Mutating a Minibinder Against an FF Domain-Containing Protein

The starting design was a helical minibinder of 63 residues that sat against a largely helical surface of its target, an FF domain-containing protein. All structures described here, and all gains, losses and ties, were computational estimates rather than measurements.

Target sequence: MLVYGVYSAGSTPLDLFKFYVEDLKARYHDEKRIIKDILKDKNFLVEVNTSFEDFGSVISSDKRAMTLDAGNIKLAFNSLLEKAEAREREREKEEARKMKRKEATFKSMLKQATPALEPEATWEGVRERFLKESAFEDVTLESERKRIFKDFMHVLEVRFI

Starting binder sequence: MDDPKEILADLEFLLRRKQVLRNDKGPGTGFDLEEVRDELSQFDKNDPDVQKALRIIDELMKQ

Structure prediction before any mutation:
Amino acid sequence: MLVYGVYSAGSTPLDLFKFYVEDLKARYHDEKRIIKDILKDKNFLVEVNTSFEDFGSVISSDKRAMTLDAGNIKLAFNSLLEKAEAREREREKEEARKMKRKEATFKSMLKQATPALEPEATWEGVRERFLKESAFEDVTLESERKRIFKDFMHVLEVRFI
Amino acid sequence: MDDPKEILADLEFLLRRKQVLRNDKGPGTGFDLEEVRDELSQFDKNDPDVQKALRIIDELMKQ
């Protein structure tokens, strides 16, 4: 006689399936919480380059791991790795947005220069005019300043206004 | 009453678990996927959730 859900009538195949999955989910959620507590106590953060081997070693070093299902450890790692990958993608998007804003501001600074930049201008010949501008300072890499300038100068062949 | 969305979510959980673990102690203790499939076949076959649930069951039944 099974220990659980077959205690009763109403155990259709679908009911048995639902009971099985509910039990599986409940155990996974409980064990994942234990795993997260171990990681917190060990100050271990799963990152995009974290191997399962390193993760497993940290978890196994804690006595609370004695009762954990090995499958749930692997499932928890996969879940935490997916979260680390999502964090990295969002970080990259935010950095790209920040650079795009800085570039737009830098181009606006170039567009509003007085006297206006001529198509023949070189970065080395004009950069001194912008040294104290916030848009200049916000783009900290000289190589990026030159690249943005070059892109802007290509646009000067298209008449504005 | 049995909701196809809940059944689908449970099947998706099992499929994801199987894919991650690659070694299955089987989805099957105390239930029979073929019988679950037979019950689902009595649902509305035009329901997208039922269609997806049936596809996932077929995937879970592969060796």
């Amino acid at each position: 006689m099974l220990v659980y859900g077959v205690y009763s009538a109403g155990s259709t195949p679908l009911d048995l399936f639902k009971f099985y999955v509910e039990d599986l989910k409940a155990r996974y959620h409980d064990e994942k919480r234990i795993i997260k507590d171990i990681l917190k106590d060990k100050n271990f953060l799963v990152e995009v380059n974290t191997s399962f081997e390193d993760f497993g070693s940290v978890i196994s070093s804690d006595k609370r791991a004695m009762t954990l299902d090995a499958g749930n450890i692997k499932l928890a790692f996969n879940s935490l790795l997916e979260k680390a990958e999502a964090r990295e993608r969002e970080r990259e998007k935010e950095e790209a947005r920040k650079m795009k804003r800085k570039e737009a501001t830098f181009k606006s600074m170039l567009k509003q220069a007085t006297p206006a930049l001529e198509p023949e201008a070189t970065w080395e010949g004009v950069r001194e005019r912008f040294l104290k501008e916030s848009a200049f300072e916000d783009v900290t890499l000289e190589s990026e300043r030159k690249r943005i300038f070059k892109d802007f100068m290509h646009v000067l062949e298209v008449r504005f206004i | 009453m049995d909701d196809p969305k809940e059944i689908l979510a449970d099947l998706e959980f099992l499929l994801r678990r199987k894919q991650v673990l690659r070694n299955d102690k089987g989805p099957g203790t105390g239930f029979d996927l073929e019988e679950v499939r037979d019950e689902l076949s009595q649902f509305d076959k035009n329901d997208p959730d039922v269609q997806k649930a049936l596809r996932i069951i077929d995937e879970l039944m592969k060796q």

The binder's first helix laid Leu11, Phe13 and Leu14 across a hydrophobic patch formed by target Phe17, Val21 and Leu24. Further along, binder Arg17, Val20 and Leu21 reached a second target segment around Leu75. A loop brought binder Phe31 against target Leu16, Phe17 and Tyr20, and the second helix covered target Pro13 and Leu14. Each candidate was made from, and compared with, the best design so far, called the parent sequence.

The first candidate changed Leu11 to Tyr and Phe43 to Asn, which was predicted to render the binder far less potent than the parent sequence. The tyrosine still lay against target Phe17, but the asparagine, in a loop, lost the phenylalanine's contact with target Leu14. Either uncovering that leucine or fitting a bulkier residue into the first helix could have been costly.

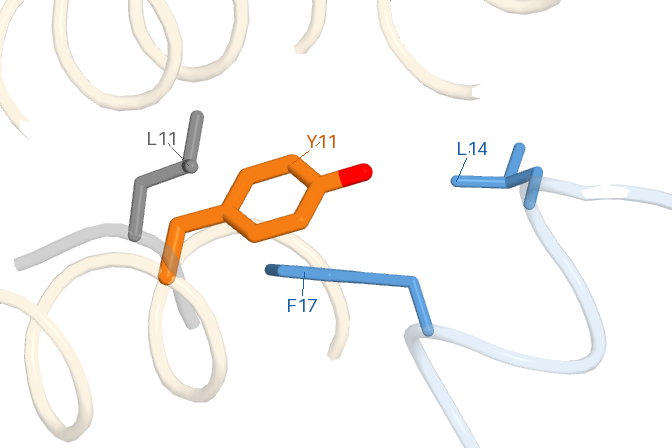
Binder Leu11 to Tyr beside target Leu14 and Phe17, with the old side chain gray, the new one orange and target residues blue. The close-ups each come from a single predicted structure, whose polar contacts are dashed; a bond that most other predictions lack is treated as absent in the text.

The computed outcome of Asp10 to Ser with Phe31 to Tyr was a complex of about unchanged stability, and the parent sequence was retained. Serine, in the first helix, still touched target Phe17 and Val21. It gave up a salt bridge to target Lys25 but also removed a negative charge from beside target Glu22, effects that may have offset each other. The tyrosine stayed on target Phe17 and Tyr20 while losing Leu16.

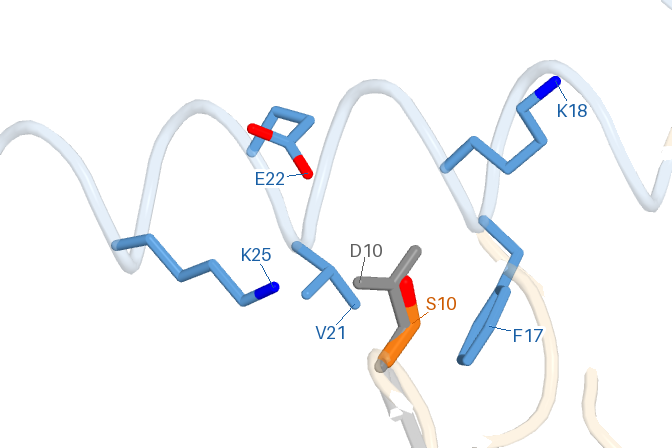
Binder Asp10 to Ser near target Phe17, Val21, Glu22 and Lys25.

Carrying Asp10 to Thr and Val36 to Ala, the binder formed a far weaker predicted interaction than the parent sequence. It could not be placed reliably on the target, so no new contacts explained the result. Binder Val36 had rested on target Pro13 and Phe17, and alanine may have left a gap there, while the branched threonine may have suited the first helix poorly.

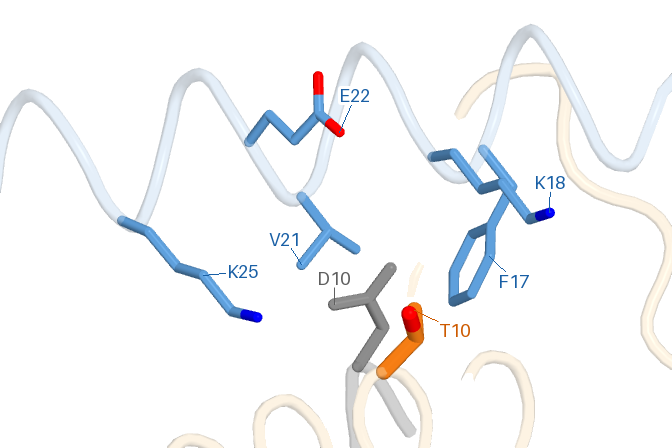
Binder Asp10 to Thr near target Phe17, Val21, Glu22 and Lys25.

When the binder carried Leu14 to Met and Arg17 to Ala, its modelled affinity fell. Methionine kept the leucine's contact with target Phe17 but not Val21. Alanine still touched target Leu75, without the arginine's reach to Leu24 or its hydrogen bond to Asn72. The binder also shifted, and its Val20 and Leu21 lost part of their hold on the second target segment.

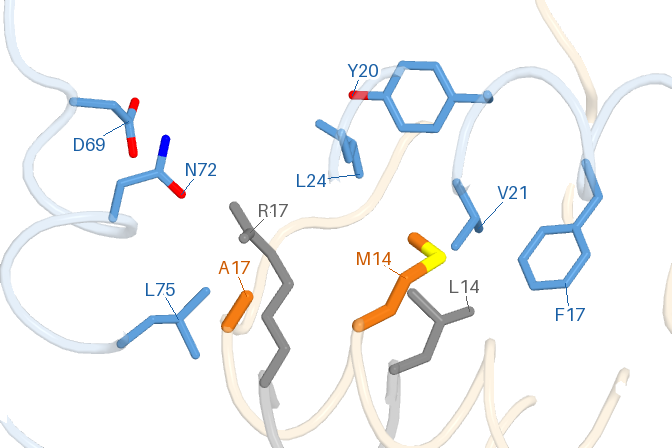
Binder Leu14 to Met and Arg17 to Ala among target Phe17, Val21, Leu24, Asn72 and Leu75.

Arg17 to Lys with Glu39 to Arg was expected to lower affinity. Lysine preserved the contacts with target Asn72 and Leu75 and added a salt bridge to Asp69, though it left Leu24. In the second helix, binder Glu39 had lain against target Pro13 and Leu14 and hydrogen bonded to the latter's backbone, whereas arginine only grazed that leucine. A carboxylate can accept a hydrogen bond from a backbone amide and an arginine side chain cannot, which may account for part of the loss.

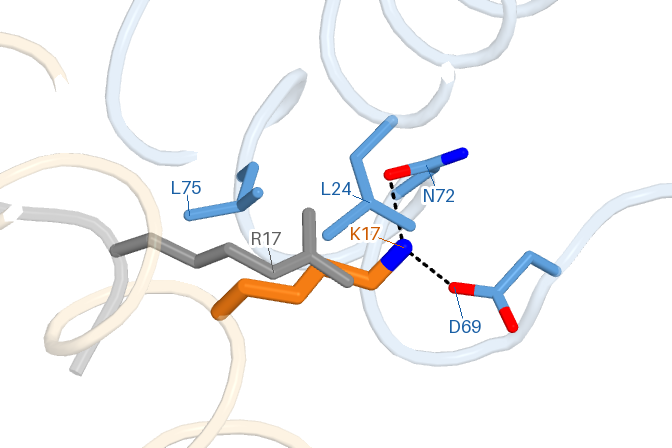
Binder Arg17 to Lys with target Leu24, Asp69, Asn72 and Leu75.

With Arg17 to Gln and Glu39 to Leu in the next candidate, the parent sequence was predicted to remain by far the better binder. Glutamine met target Gly71 and Leu75 but lost Leu24 and the bond to Asn72. Leucine merely brushed target Pro13 and Leu14 and could not replace the backbone hydrogen bond. Polar contacts thus disappeared at both ends of the interface.

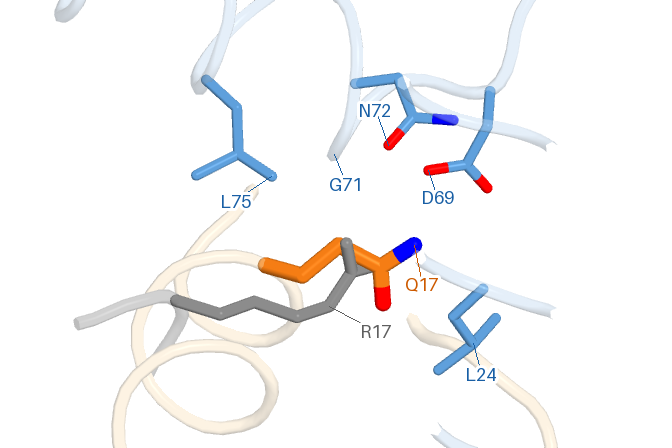
Binder Arg17 to Gln with target Leu24, Gly71, Asn72 and Leu75.

Leu14 to Trp and Arg17 to Thr rendered the binder less potent in the prediction. The large indole spread over target Phe17, Tyr20 and Leu24 but left Val21, while the short threonine scarcely reached Leu75 and made no bond to Asn72. Binder Val36 also lost target Phe17, and binder Val20 and Leu21 lost target Asn78 and Lys74, respectively. Wider coverage at one position did not secure a better interface overall.

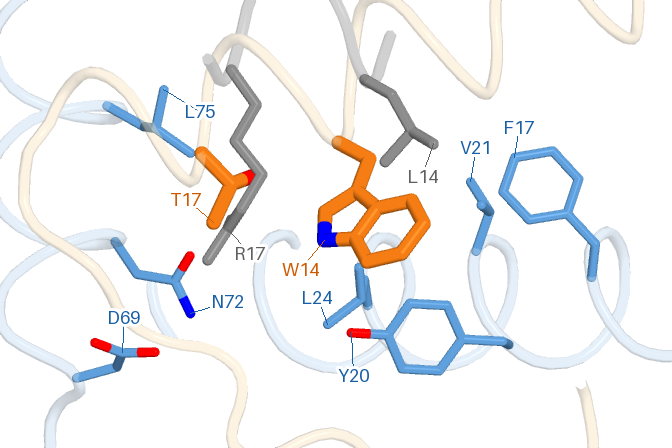
Binder Leu14 to Trp and Arg17 to Thr among target Phe17, Tyr20, Leu24 and Leu75.

The modelled outcome of Leu14 to Asp with Glu39 to Asn was a greatly destabilized complex. No dependable bound arrangement emerged. The leucine had occupied the surface of target Phe17 and Val21, and burying a charge there would plausibly cost much of its hydration, although the asparagine may have contributed too.

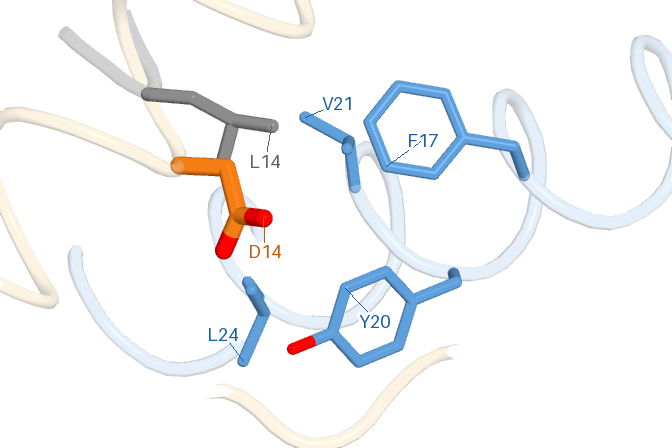
Binder Leu14 to Asp facing target Phe17, Tyr20, Val21 and Leu24.

Carrying Pro27 to Tyr and Glu39 to Asp, the binder formed a predicted interaction that roughly matched that of the parent sequence, which was kept. In the loop, packing against target Tyr20 replaced a backbone hydrogen bond to the same residue. Aspartate, though shorter than glutamate, preserved both the contacts with target Pro13 and Leu14 and the bond to the Leu14 backbone, suggesting that either acid could serve.

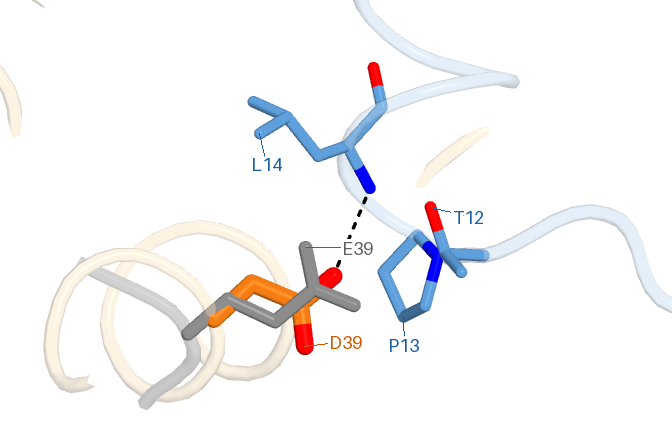
Binder Glu39 to Asp beside target Thr12, Pro13 and Leu14.

When the binder took on Phe13 to Ile and Arg17 to Lys, its computed affinity fell steeply. Isoleucine touched target Val21 and Lys25, where the aromatic ring had covered Leu24 and Lys25. Lysine kept target Leu24 and Asn72 and again paired with Asp69, but lost Leu75. As with every earlier replacement of binder Arg17, binder Val20 and Leu21 lost target Asn78 and Lys74, which suggested that arginine helped seat this end of the helix.

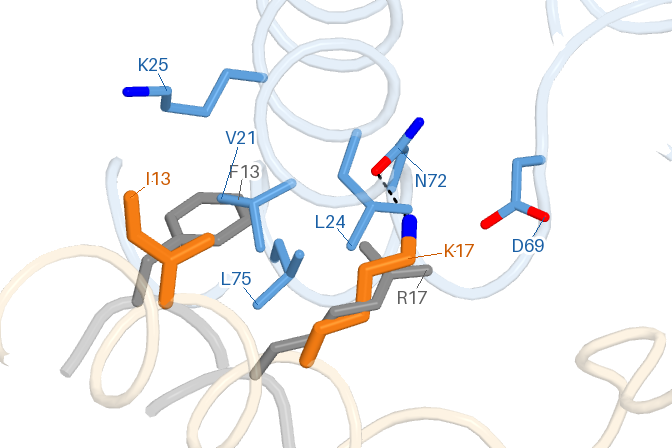
Binder Phe13 to Ile and Arg17 to Lys among target Val21, Leu24, Lys25, Asp69 and Asn72.

Pro27 to Val with Gly30 to Pro was expected to raise affinity, and this candidate became the parent sequence. Valine made no lasting target contact, giving up the backbone bond to target Tyr20. However, where the glycine had only skimmed target Leu16, the new proline lay against Tyr20, as binder Thr29 now did too. Binder Phe13 gained target Tyr28, and binder Glu39 gained a hydrogen bond to target Thr12. Proline restricts a backbone that glycine leaves flexible, so it may have steadied the loop, but neither mutation was tested alone.

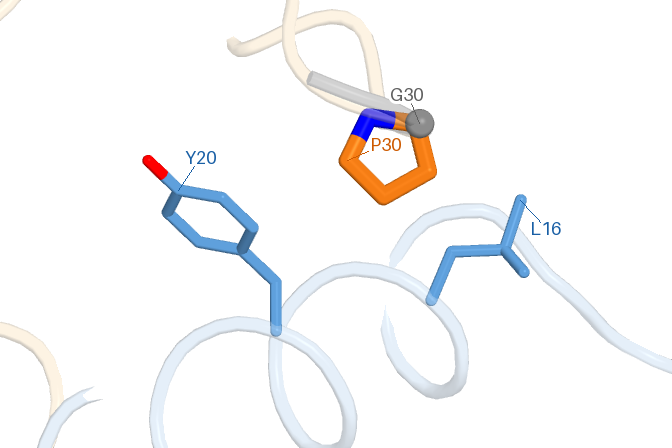
Binder Gly30 to Pro beside target Leu16 and Tyr20.

Once Leu11 to Val and Phe13 to His were introduced, the new parent sequence was predicted to be much the better binder. Valine maintained the contact with target Phe17. Histidine touched target Val21 and Lys25 but lost Leu24 and Tyr28. Both replacements of binder Phe13 had now left target Leu24, consistent with a need for a large nonpolar ring there.

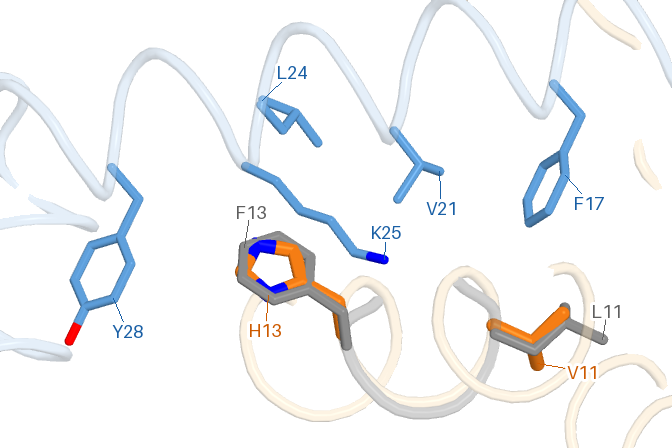
Binder Leu11 to Val and Phe13 to His among target Phe17, Val21, Leu24, Lys25 and Tyr28.

Arg16 to Leu and Glu39 to Phe were predicted to render the binder less potent. The arginine, in the first helix, had formed a salt bridge with target Glu82, whereas leucine made only glancing contact with Leu75. Phenylalanine rested on target Leu14 but lost Pro13 and the hydrogen bonds to Thr12 and the Leu14 backbone. Added hydrophobic surface apparently did not repay the lost polar interactions.

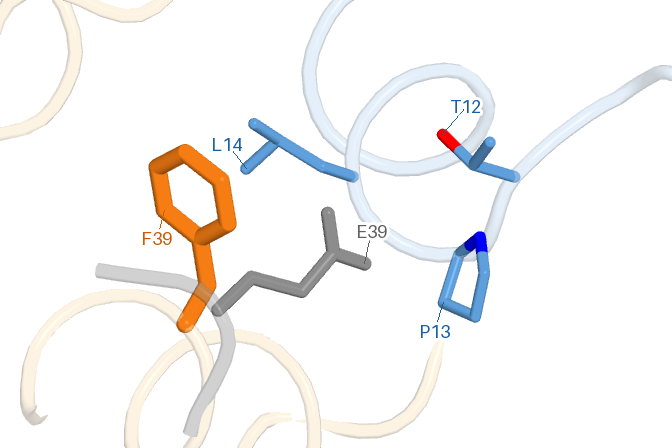
Binder Glu39 to Phe beside target Thr12, Pro13 and Leu14.

The computed outcome of Glu35 to His with Val36 to Thr, both in the second helix, was a much less stable complex. Histidine touched target Pro13 as glutamate had. Threonine met target Phe17, whereas valine in this parent sequence lay on Pro13 and Leu14. A hydroxyl may have been unwelcome in this nonpolar region, but the contacts did not explain the size of the loss.

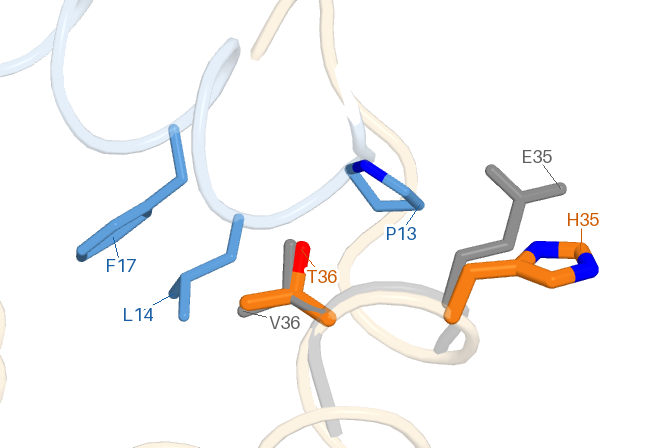
Binder Glu35 to His and Val36 to Thr with target Pro13, Leu14 and Phe17.

Carrying Glu6 to Arg and Val20 to Ala, the binder formed a weaker predicted interaction than the parent sequence. The glutamate, early in the first helix, had had no regular partner on the target, and arginine gained a salt bridge to target Glu22. Alanine still touched target Lys74 and Leu75 but lost Asn78 and a backbone hydrogen bond to Lys74. Surface salt bridges often contribute little, and this one may have been outweighed by the thinner packing.

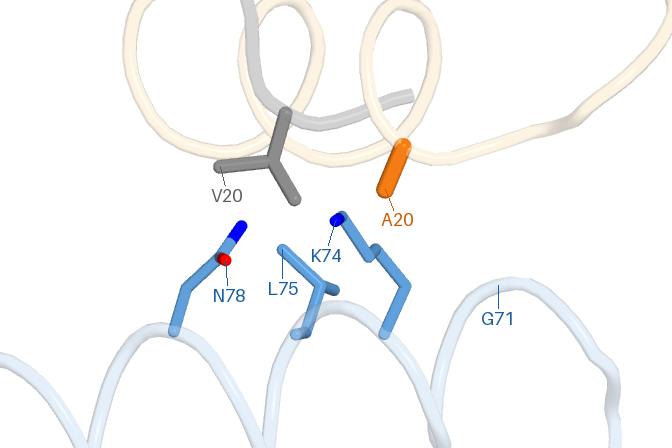
Binder Val20 to Ala facing target Gly71, Lys74, Leu75 and Asn78.

When the binder carried Leu11 to Ala and Glu39 to Asp, its predicted affinity rose, and both mutations entered the parent sequence. Alanine largely withdrew from target Phe17, which now met Ile57 of the binder's third helix. Binder Phe13 gained target Val21, and binder Asp10 exchanged contact with target Phe17 for Glu22. The new aspartate held target Pro13 and Leu14, including the backbone bond, but not Thr12. The smaller alanine may have let the helices settle differently around the target's ring. The earlier tie involving Asp39 hinted at this reading, but its partner mutation and parent sequence differed.

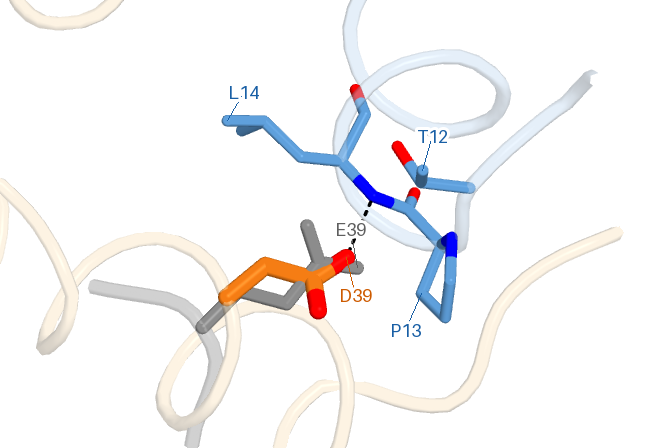
Binder Glu39 to Asp with target Thr12, Pro13 and Leu14.

Arg16 to Thr with Leu21 to Val was expected to leave affinity about intact, and the parent sequence was retained. Threonine lost the salt bridge to target Glu82 and only brushed Leu75. Valine kept target Gly71 but not Lys74, to which binder Val20 also lost its backbone bond. These peripheral contacts therefore appeared dispensable.

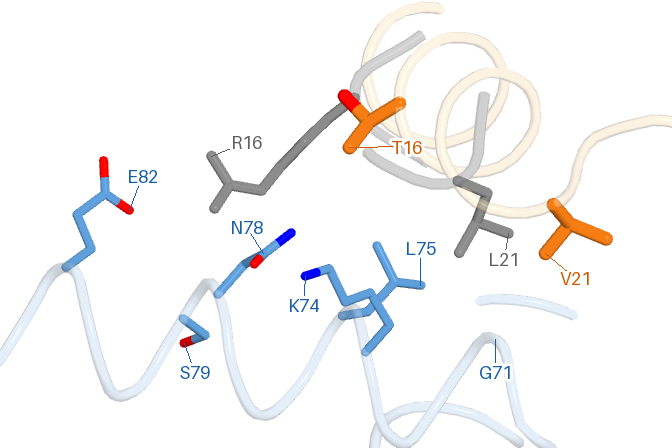
Binder Arg16 to Thr and Leu21 to Val near target Gly71, Lys74, Leu75 and Glu82.

The best design overall carried Leu11 to Ala, Pro27 to Val, Gly30 to Pro and Glu39 to Asp. It was predicted to bind far better than the starting design, and its interface was modelled with confidence.

Final binder sequence: MDDPKEILADAEFLLRRKQVLRNDKGVGTPFDLEEVRDDLSQFDKNDPDVQKALRIIDELMKQ

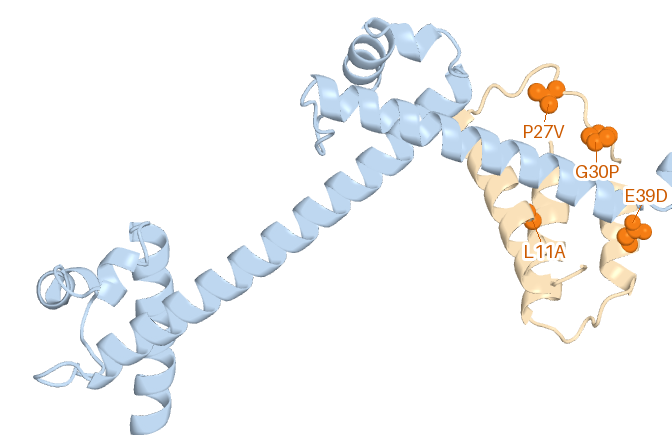
The final complex, with the target pale blue, the binder pale orange and the side chains that differ from the start as orange spheres.

Because mutations came in pairs, the preferences of single positions remained inferences. The predictions favored a nonpolar center: binder Phe13 across target Val21, Leu24 and Tyr28, binder Leu14 on target Phe17 and Val21, an aromatic ring at binder position 31 against target Phe17 and Tyr20, and binder Val36 on target Pro13, Leu14 and Phe17. They also favored binder Pro30, paired with Val27, facing target Tyr20, and a small Ala11, paired with Asp39.

At one end of the interface, the predictions favored the long Arg17 and nonpolar Val20 of the binder against the segment around target Leu75. At the other, they favored an acid at binder position 39, bonded to the backbone of target Leu14. Binder positions 16 and 21 tolerated some change. The changes to avoid were those that accompanied predicted losses: charge or polarity at binder positions 14, 36 and 43, removal of the Phe13 ring, replacement of Arg17, loss of the acid at position 39, and new salt bridges gained while established packing was given up.